# A minibinder on the helical face of an ABM domain

The surface covered by the binder in this study was mostly helical, with a neighbouring strand at its edge, and it mixed nonpolar side chains with charged ones. It belonged to an ABM domain-containing protein from Pseudomonadota, and the binder was a 90-residue helical minibinder.

Target sequence: MSPVVEVAEIRVTDPAGFEAAVAAARPFFLAAEGCLDLALHRVVETPETYRLLVTWRSIEDHMVTFRASDGFQRWRALASPYFAAPPVVTHSAAVAL

Starting binder sequence: MSLEEVAKLVFKEYKAFKNSTFFESFSSEAELELFIRLTAEKVGENEEAGPLAEKLLKIAKDKNLSKEEKFKKVKKIKEEFLKEYKKKNQ

This is the structural model for those sequences.
Amino acid sequence: MSPVVEVAEIRVTDPAGFEAAVAAARPFFLAAEGCLDLALHRVVETPETYRLLVTWRSIEDHMVTFRASDGFQRWRALASPYFAAPPVVTHSAAVAL
Amino acid sequence: MSLEEVAKLVFKEYKAFKNSTFFESFSSEAELELFIRLTAEKVGENEEAGPLAEKLLKIAKDKNLSKEEKFKKVKKIKEEFLKEYKKKNQ
Repeated sequence: MSPVVEVAEIRVTDPAGFEAAVAAARPFFLAAEGCLDLALHRVVETPETYRLLVTWRSIEDHMVTFRASDGFQRWRALASPYFAAPPVVTHSAAVAL
Repeated sequence: MSLEEVAKLVFKEYKAFKNSTFFESFSSEAELELFIRLTAEKVGENEEAGPLAEKLLKIAKDKNLSKEEKFKKVKKIKEEFLKEYKKKNQ
């Protein structure tokens, strides 16, 4: 299995509220099997937009295991009140250079 | 994974499929297709779940189905599997 980075691009209604929600949800991600790291980036050009970057040991750890878990439900409960639009989610794998 | 572990995974996913916010959590048809394909690959590790895996893969690959149609069909496939599993294991 190859590690991947989940990239969730999220436009929000309340930046400060959203940042606090992600901070509160961080333990749910880090407790998930196969979650290796979580980072939150704010898009400089459009400051109401964020990129949540989650490193997973495998895409299945995110898309099968975590997505069906209570941790995912808790994450969505904390964060979804701030979504101005549905998050756009993709996965990327490192390319050796 | 054992057939019992397959049934547990399918049951957990089926419960999520009954929740309307779960459908909305898929940002694109491509994301839903990926979810379906990964589930099929996982359950297909068990030979008895091969027919389930084949049904799921067929839905994921069907270019004539909308995101909503794929979601509804996958939900039904999971429901039918669970009913047959329960009947066989009573």

On the target, Ile59, Met63 and Val64 formed a hydrophobic patch between Glu60 and Arg67. The binder's third helix laid Leu34, Phe35 and Leu38 against target Met63, while its first helix placed Leu9 on target Val64 and Lys12 on target Ala68. Binder residues Phe22, Ser25, Phe26, Glu31 and Phe35 gathered around the arginine.

Nothing was measured: all structures and outcomes described here were computed predictions. Each variant was made from the best design so far and compared with it.

## 1. Lys12 to Asp, Phe26 to Gln and Glu31 to Tyr

This triple variant was predicted to bind the target worse than the starting design. Binder Lys12 had rested on target Ala68, Phe26 had lain against target Arg67, and Glu31 had formed a salt bridge with that arginine while touching target Val89. The variant could not be placed reliably. Depriving the arginine of both an aromatic neighbour and a countercharge was a plausible cause, although no mutation could be singled out.

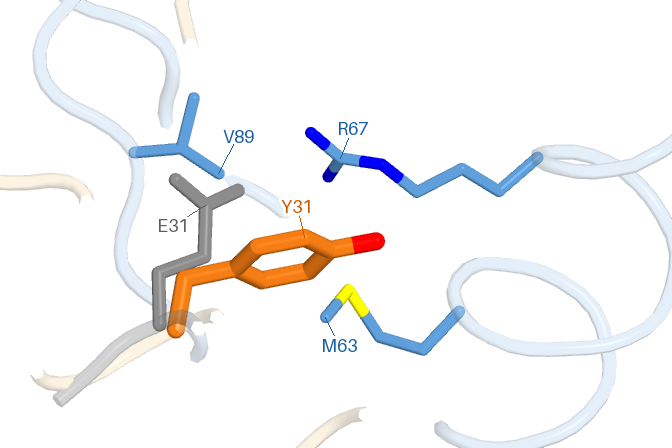
Glu31 to Tyr, laid onto the earlier pose near target Met63, Arg67 and Val89, with the old side chain gray, the new one orange and target residues blue. Each close-up shows one of several predicted models, with close polar atoms joined by dashes; the text counts only contacts that most of the models share.

## 2. Phe26 to Tyr, Glu31 to Tyr and Leu34 to Asn

If tested, this combination would be expected to come out far behind the starting design. It again removed the acid paired with target Arg67, added a hydroxyl to the ring beside that arginine, and replaced a leucine on target Met63 with a polar amide. No dependable binding geometry emerged, and the three effects could not be separated.

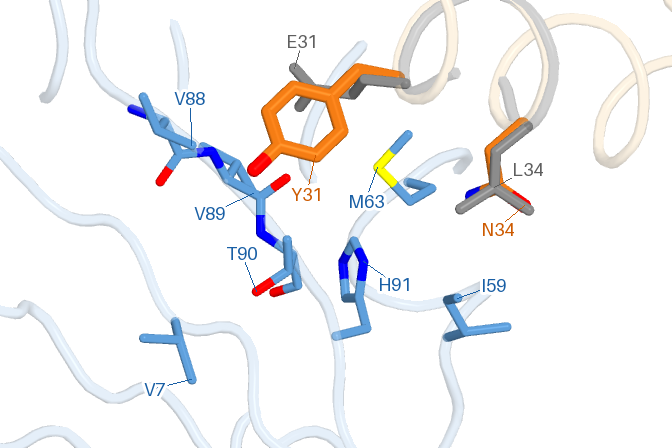
Glu31 to Tyr and Leu34 to Asn, superimposed on the earlier pose, with target residues including Ile59, Met63, Val89 and His91.

## 3. Leu34 to Asn

Assessed against the target, Leu34 to Asn alone gave a predicted loss in affinity. The leucine had nestled against target Met63, whereas the variant's position was uncertain. An amide gives up hydrogen bonds to water when buried, and a methionine probably offered little in return.

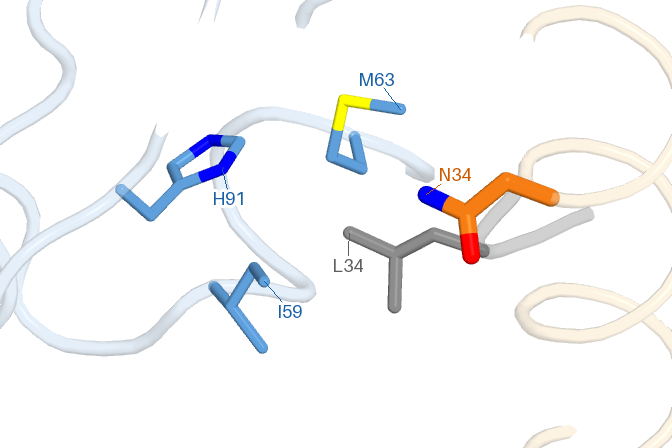
Leu34 to Asn beside target Ile59, Met63 and His91.

## 4. Glu41 to Gly

In the prediction, Glu41 to Gly appeared to impair binding severely. Binder Glu41 had sat close to target Glu60, so its removal might have relieved a repulsion, yet no convincing complex was found. The contacts did not explain this. Glycine favors helices poorly and may have loosened the binder's third helix.

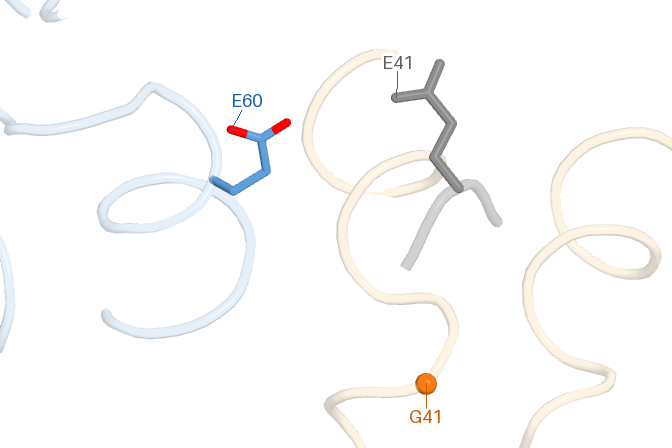
Glu41 to Gly, overlaid on the earlier pose next to target Glu60.

## 5. Leu34 to Ile

Relative to the starting design, Leu34 to Ile made the modelled interaction much weaker. The leucine's contact with target Met63 gave way to a poorly defined complex. Isoleucine is similarly hydrophobic but branches nearer the backbone, so this result and the asparagine variant together suggested that the site depended on leucine's shape.

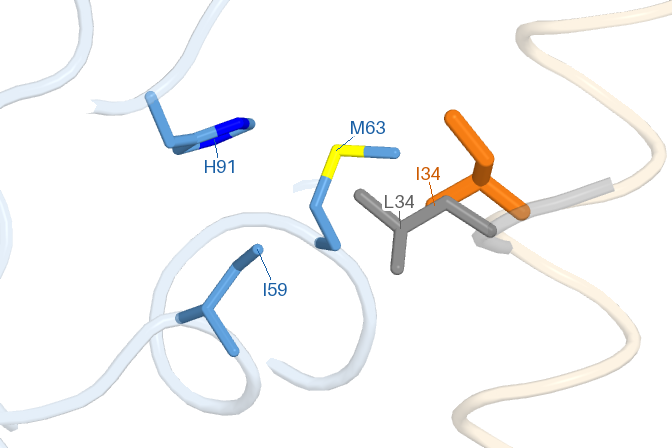
Leu34 to Ile with target Ile59, Met63 and His91.

## 6. Phe26 to Gly

The Phe26 to Gly variant was predicted to bind the target far worse. From a binder loop, the phenyl ring had covered target Arg67, and without it the binder had no reliable placement. Aromatic rings suit arginine's flat, charged end and its aliphatic stem. Glycine offered no such surface and may also have made the loop more mobile.

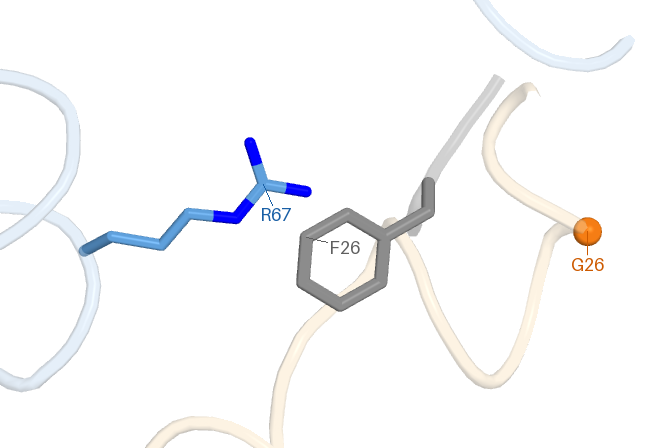
Phe26 to Gly, laid onto the earlier pose beside target Arg67.

## 7. Phe22 to Trp

In a test, Phe22 to Trp would be expected to fall behind the starting design. This phenylalanine in the binder's second helix had also leaned on target Arg67, but the tryptophan's contacts could not be assigned with confidence. Aromatic character alone seemed insufficient, perhaps because the double ring was too bulky.

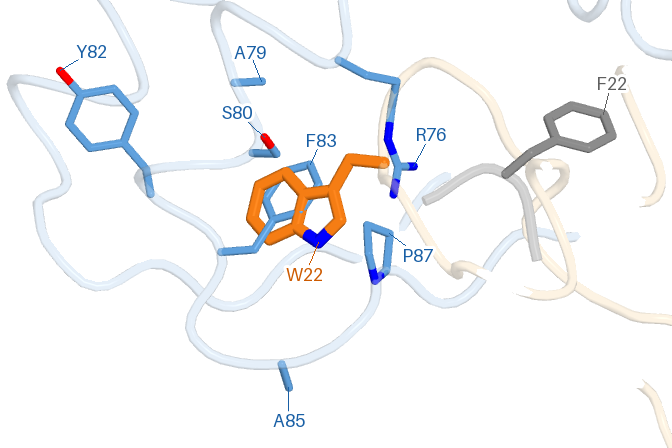
Phe22 to Trp with target residues including Arg76, Tyr82, Phe83 and Pro87.

## 8. Leu38 to Met

For Leu38 to Met, the computed result was a loss in affinity. Binder Leu38 had spanned target Ile59, Glu60 and Met63, and the variant settled into no trustworthy arrangement. A flexible, unbranched chain may have filled that space less snugly. The starting sequence remained the best design so far.

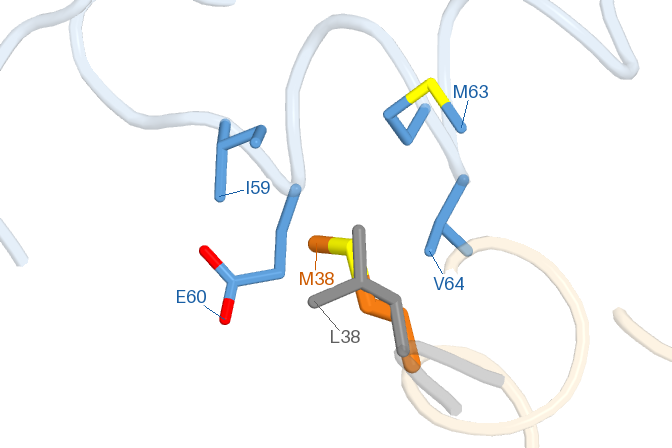
Leu38 to Met among target Ile59, Glu60, Met63 and Val64.

## 9. Thr21 to Asp

Thr21 to Asp appeared to improve predicted binding, and it was carried forward. The threonine, in the binder's second helix, had made no persistent contact, whereas the aspartate grazed target Arg76. Elsewhere, binder Phe35 lost its contact with target Arg67. Opposite charges attract even without close packing, which may have accounted for the gain.

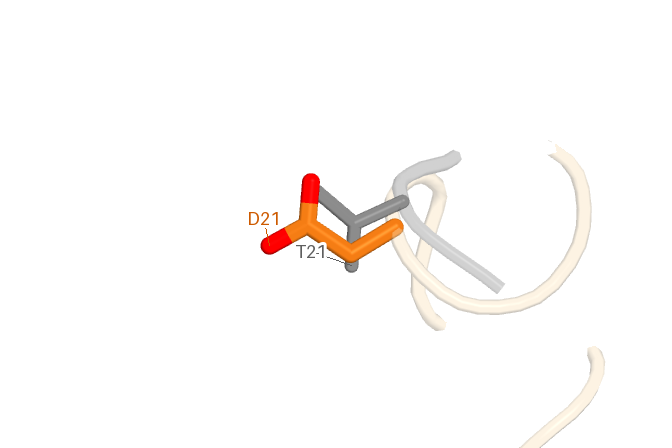
Thr21 to Asp, with no target residue near enough to be drawn.

## 10. Lys78 to Leu

Relative to the best design so far, Lys78 to Leu made the computed interaction stronger, and it was kept. Neither side chain, in the binder's fifth helix, engaged the target steadily, so the contacts offered no explanation. An indirect effect on the binder's own fold was possible.

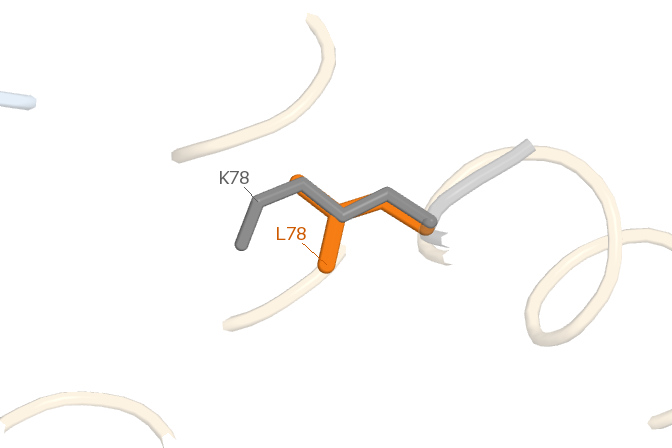
Lys78 to Leu, with no target residue within drawing distance.

## 11. Glu24 to Asp

The Glu24 to Asp variant was predicted to bind about as well as the best design so far, and it was not retained. Both acids, in the binder's second helix, only brushed target Arg76. With the charge preserved, length seemed to matter little at so marginal a contact.

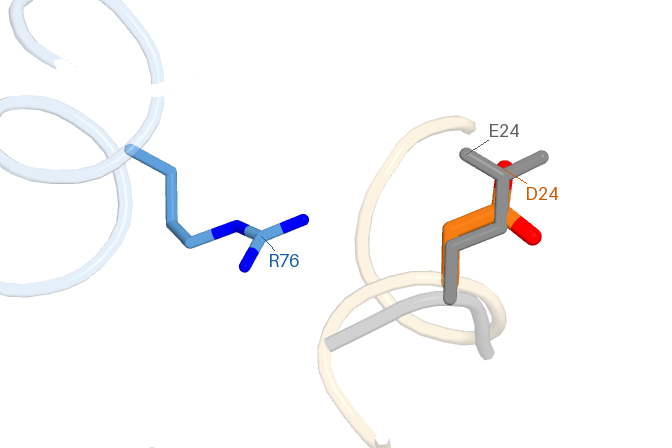
Glu24 to Asp near target Arg76.

## 12. Leu38 to Gly

If tested, Leu38 to Gly would be expected to trail the best design so far by a wide margin. The leucine's packing against target Ile59, Glu60 and Met63 was replaced by a faint touch on target Val64, and binder Phe22 came away from target Arg67. Glycine probably left a gap over the hydrophobic patch and may have weakened the helix. As with methionine, leucine's fit was apparently not reproduced.

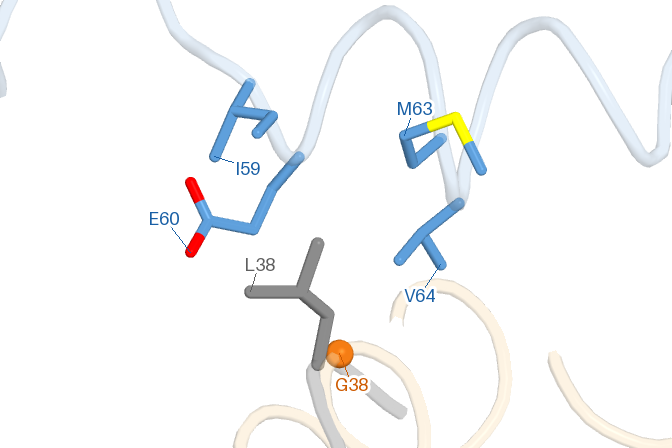
Leu38 to Gly opposite target Ile59, Glu60, Met63 and Val64.

## 13. Phe22 to Tyr

Assessed against the target, Phe22 to Tyr gave a predicted gain in affinity and was adopted. The ring still lay against target Arg67 and Phe72, and the tyrosine added a hydrogen bond to the arginine's backbone. Unlike tryptophan, it kept the ring size that seemed to fit, with a hydroxyl that probably helped anchor it.

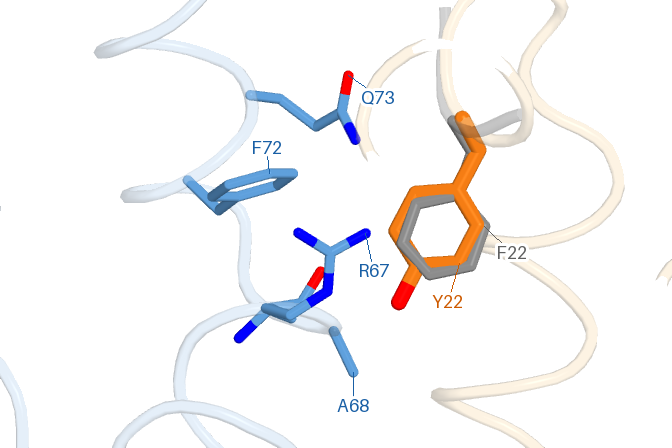
Phe22 to Tyr with target Arg67, Ala68, Phe72 and Gln73.

## 14. Leu9 to Met, Asp21 to Gly and Tyr22 to Glu

Together, these mutations appeared to impair modelled binding greatly. Binder Met9 preserved leucine's contact with target Val64. However, Gly21 lost the salt bridge that Asp21 had by then formed with target Arg76, and Glu22 kept neither the tyrosine's packing nor its hydrogen bond. Binder Ser25 also parted from target Phe72 and Arg76. Disengagement of the second helix was the likely cause, though no mutation was isolated.

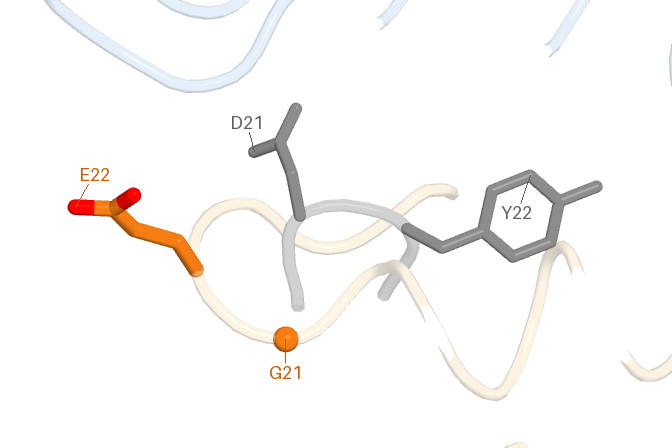
Tyr22 to Glu and Asp21 to Gly, with the old binder laid onto the new pose and no target residue close enough to draw.

## 15. Lys12 to Ala, Phe35 to Met and Lys42 to Met

Relative to the best design so far, this combination made the predicted interaction stronger, and all three mutations were carried forward. Binder Ala12 skimmed target Ala68 as the lysine had, and Met35 took over the phenylalanine's contact with target Met63. Binder Lys42 had lacked a steady partner, but Met42 lay against target Glu60 and Val64.

Elsewhere, binder Ala16 met target Ala68 and binder Asn19 met target Gln73, while target Val89 lost a backbone hydrogen bond with binder Ser27 and its contact with binder Glu31. Wider nonpolar coverage of the target's helical surface may have helped, but the credit belonged to the set.

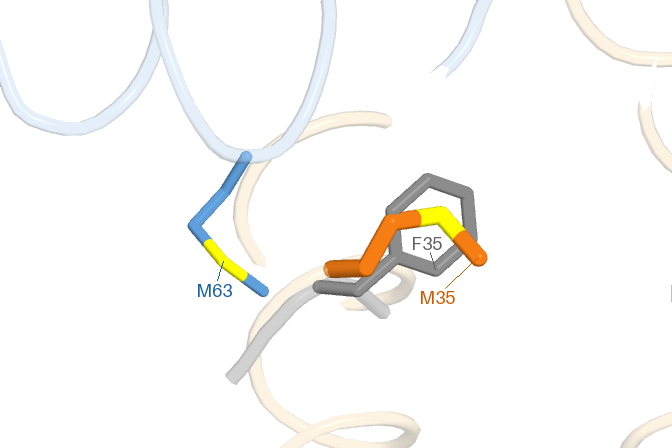
Phe35 to Met beside target Met63.

## 16. Leu82 to Val

The Leu82 to Val variant was predicted to bind about equally well and was set aside. Neither residue, in the binder's fifth helix, made lasting contact with the target. Binder Glu31 regained its contact with target Val89, without evident benefit.

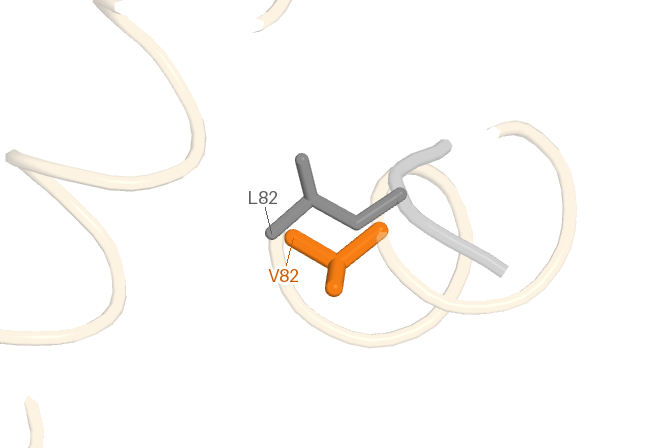
Leu82 to Val, with no target residue close enough to appear.

## 17. Glu13 to Ile

In a test, Glu13 to Ile would be expected to finish level with the best design so far. The glutamate, in the binder's first helix, had rested on target Ala68, while isoleucine lightly touched target Val64 and Ala68. The added hydrophobic surface seemed too loosely engaged to help, and glutamate stayed.

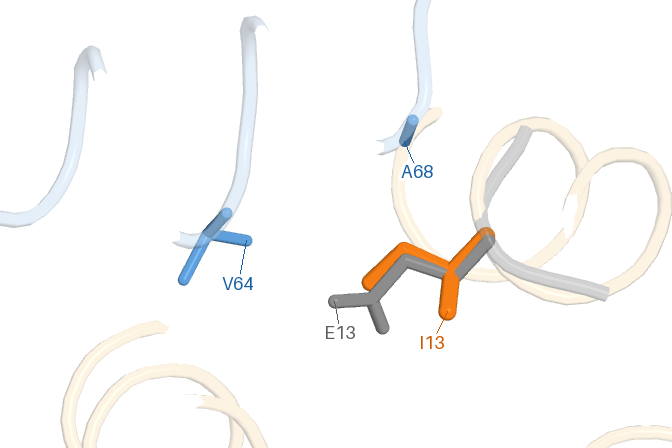
Glu13 to Ile near target Val64 and Ala68.

## 18. Glu4 to Arg, Glu13 to Ile and Lys61 to Glu

For this variant, the computed affinity was essentially unchanged, and it was not adopted. The charge reversals, in the binder's first and fourth helices, had no steady target partners before or after. Binder position 13 traded target Ala68 for Val64, and binder Asn19 lost a hydrogen bond to target Gln73. These effects may have been small or may have cancelled.

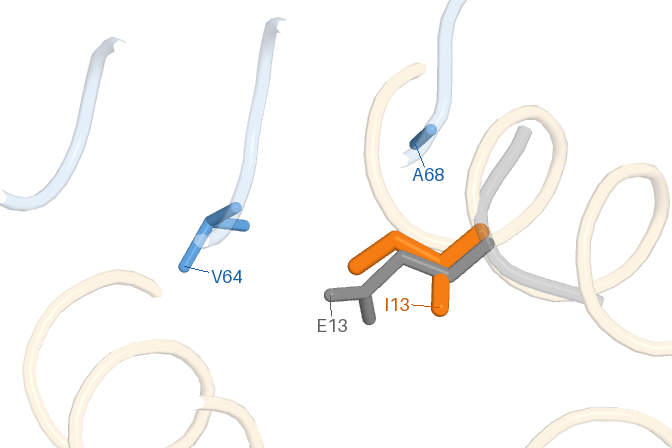
Glu13 to Ile with target Val64 and Ala68.

## The final design

The best design overall was variant 15, predicted to bind far better than the start. It carried Lys12 to Ala, Thr21 to Asp, Phe22 to Tyr, Phe35 to Met, Lys42 to Met and Lys78 to Leu, and its interface was modelled with confidence.

Final binder sequence: MSLEEVAKLVFAEYKAFKNSDYFESFSSEAELELMIRLTAEMVGENEEAGPLAEKLLKIAKDKNLSKEEKFKKVKKILEEFLKEYKKKNQ

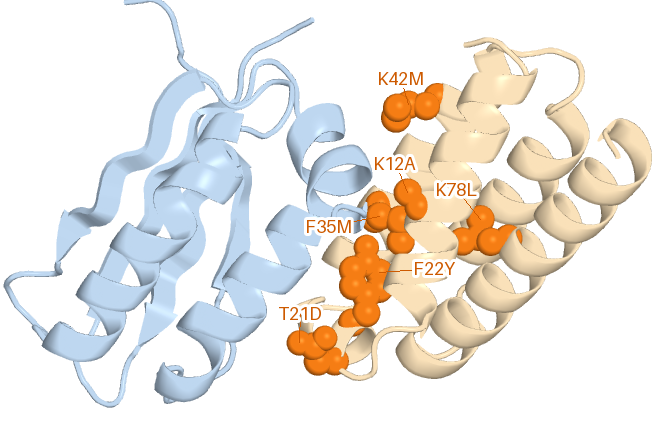
The whole final complex, with the target pale blue, the binder pale orange and side chains that differ from the start as orange spheres.

## What the target wanted from a binder

The predictions favored closely fitted nonpolar side chains over target Ile59, Met63 and Val64. Leucine was preferred at binder positions 34 and 38, even over hydrophobic substitutes. Methionines at 35 and 42 were favored as part of a set with Ala12.

Around target Arg67, the favored binder had Phe26 and Tyr22 as aromatic partners, the latter also hydrogen bonding to the target backbone. Binder Ser25 supplied another hydrogen bond and Glu31 a countercharge, though neither was varied alone. An aspartate at binder position 21 suited target Arg76, and leucine at binder position 78 helped for reasons the contacts did not reveal.

The predictions disfavored glycine at binder positions 26, 38 and 41, tryptophan at 22, asparagine or isoleucine at 34, and methionine at 38, along with combinations that stripped the target's two interface arginines of their acidic or aromatic partners.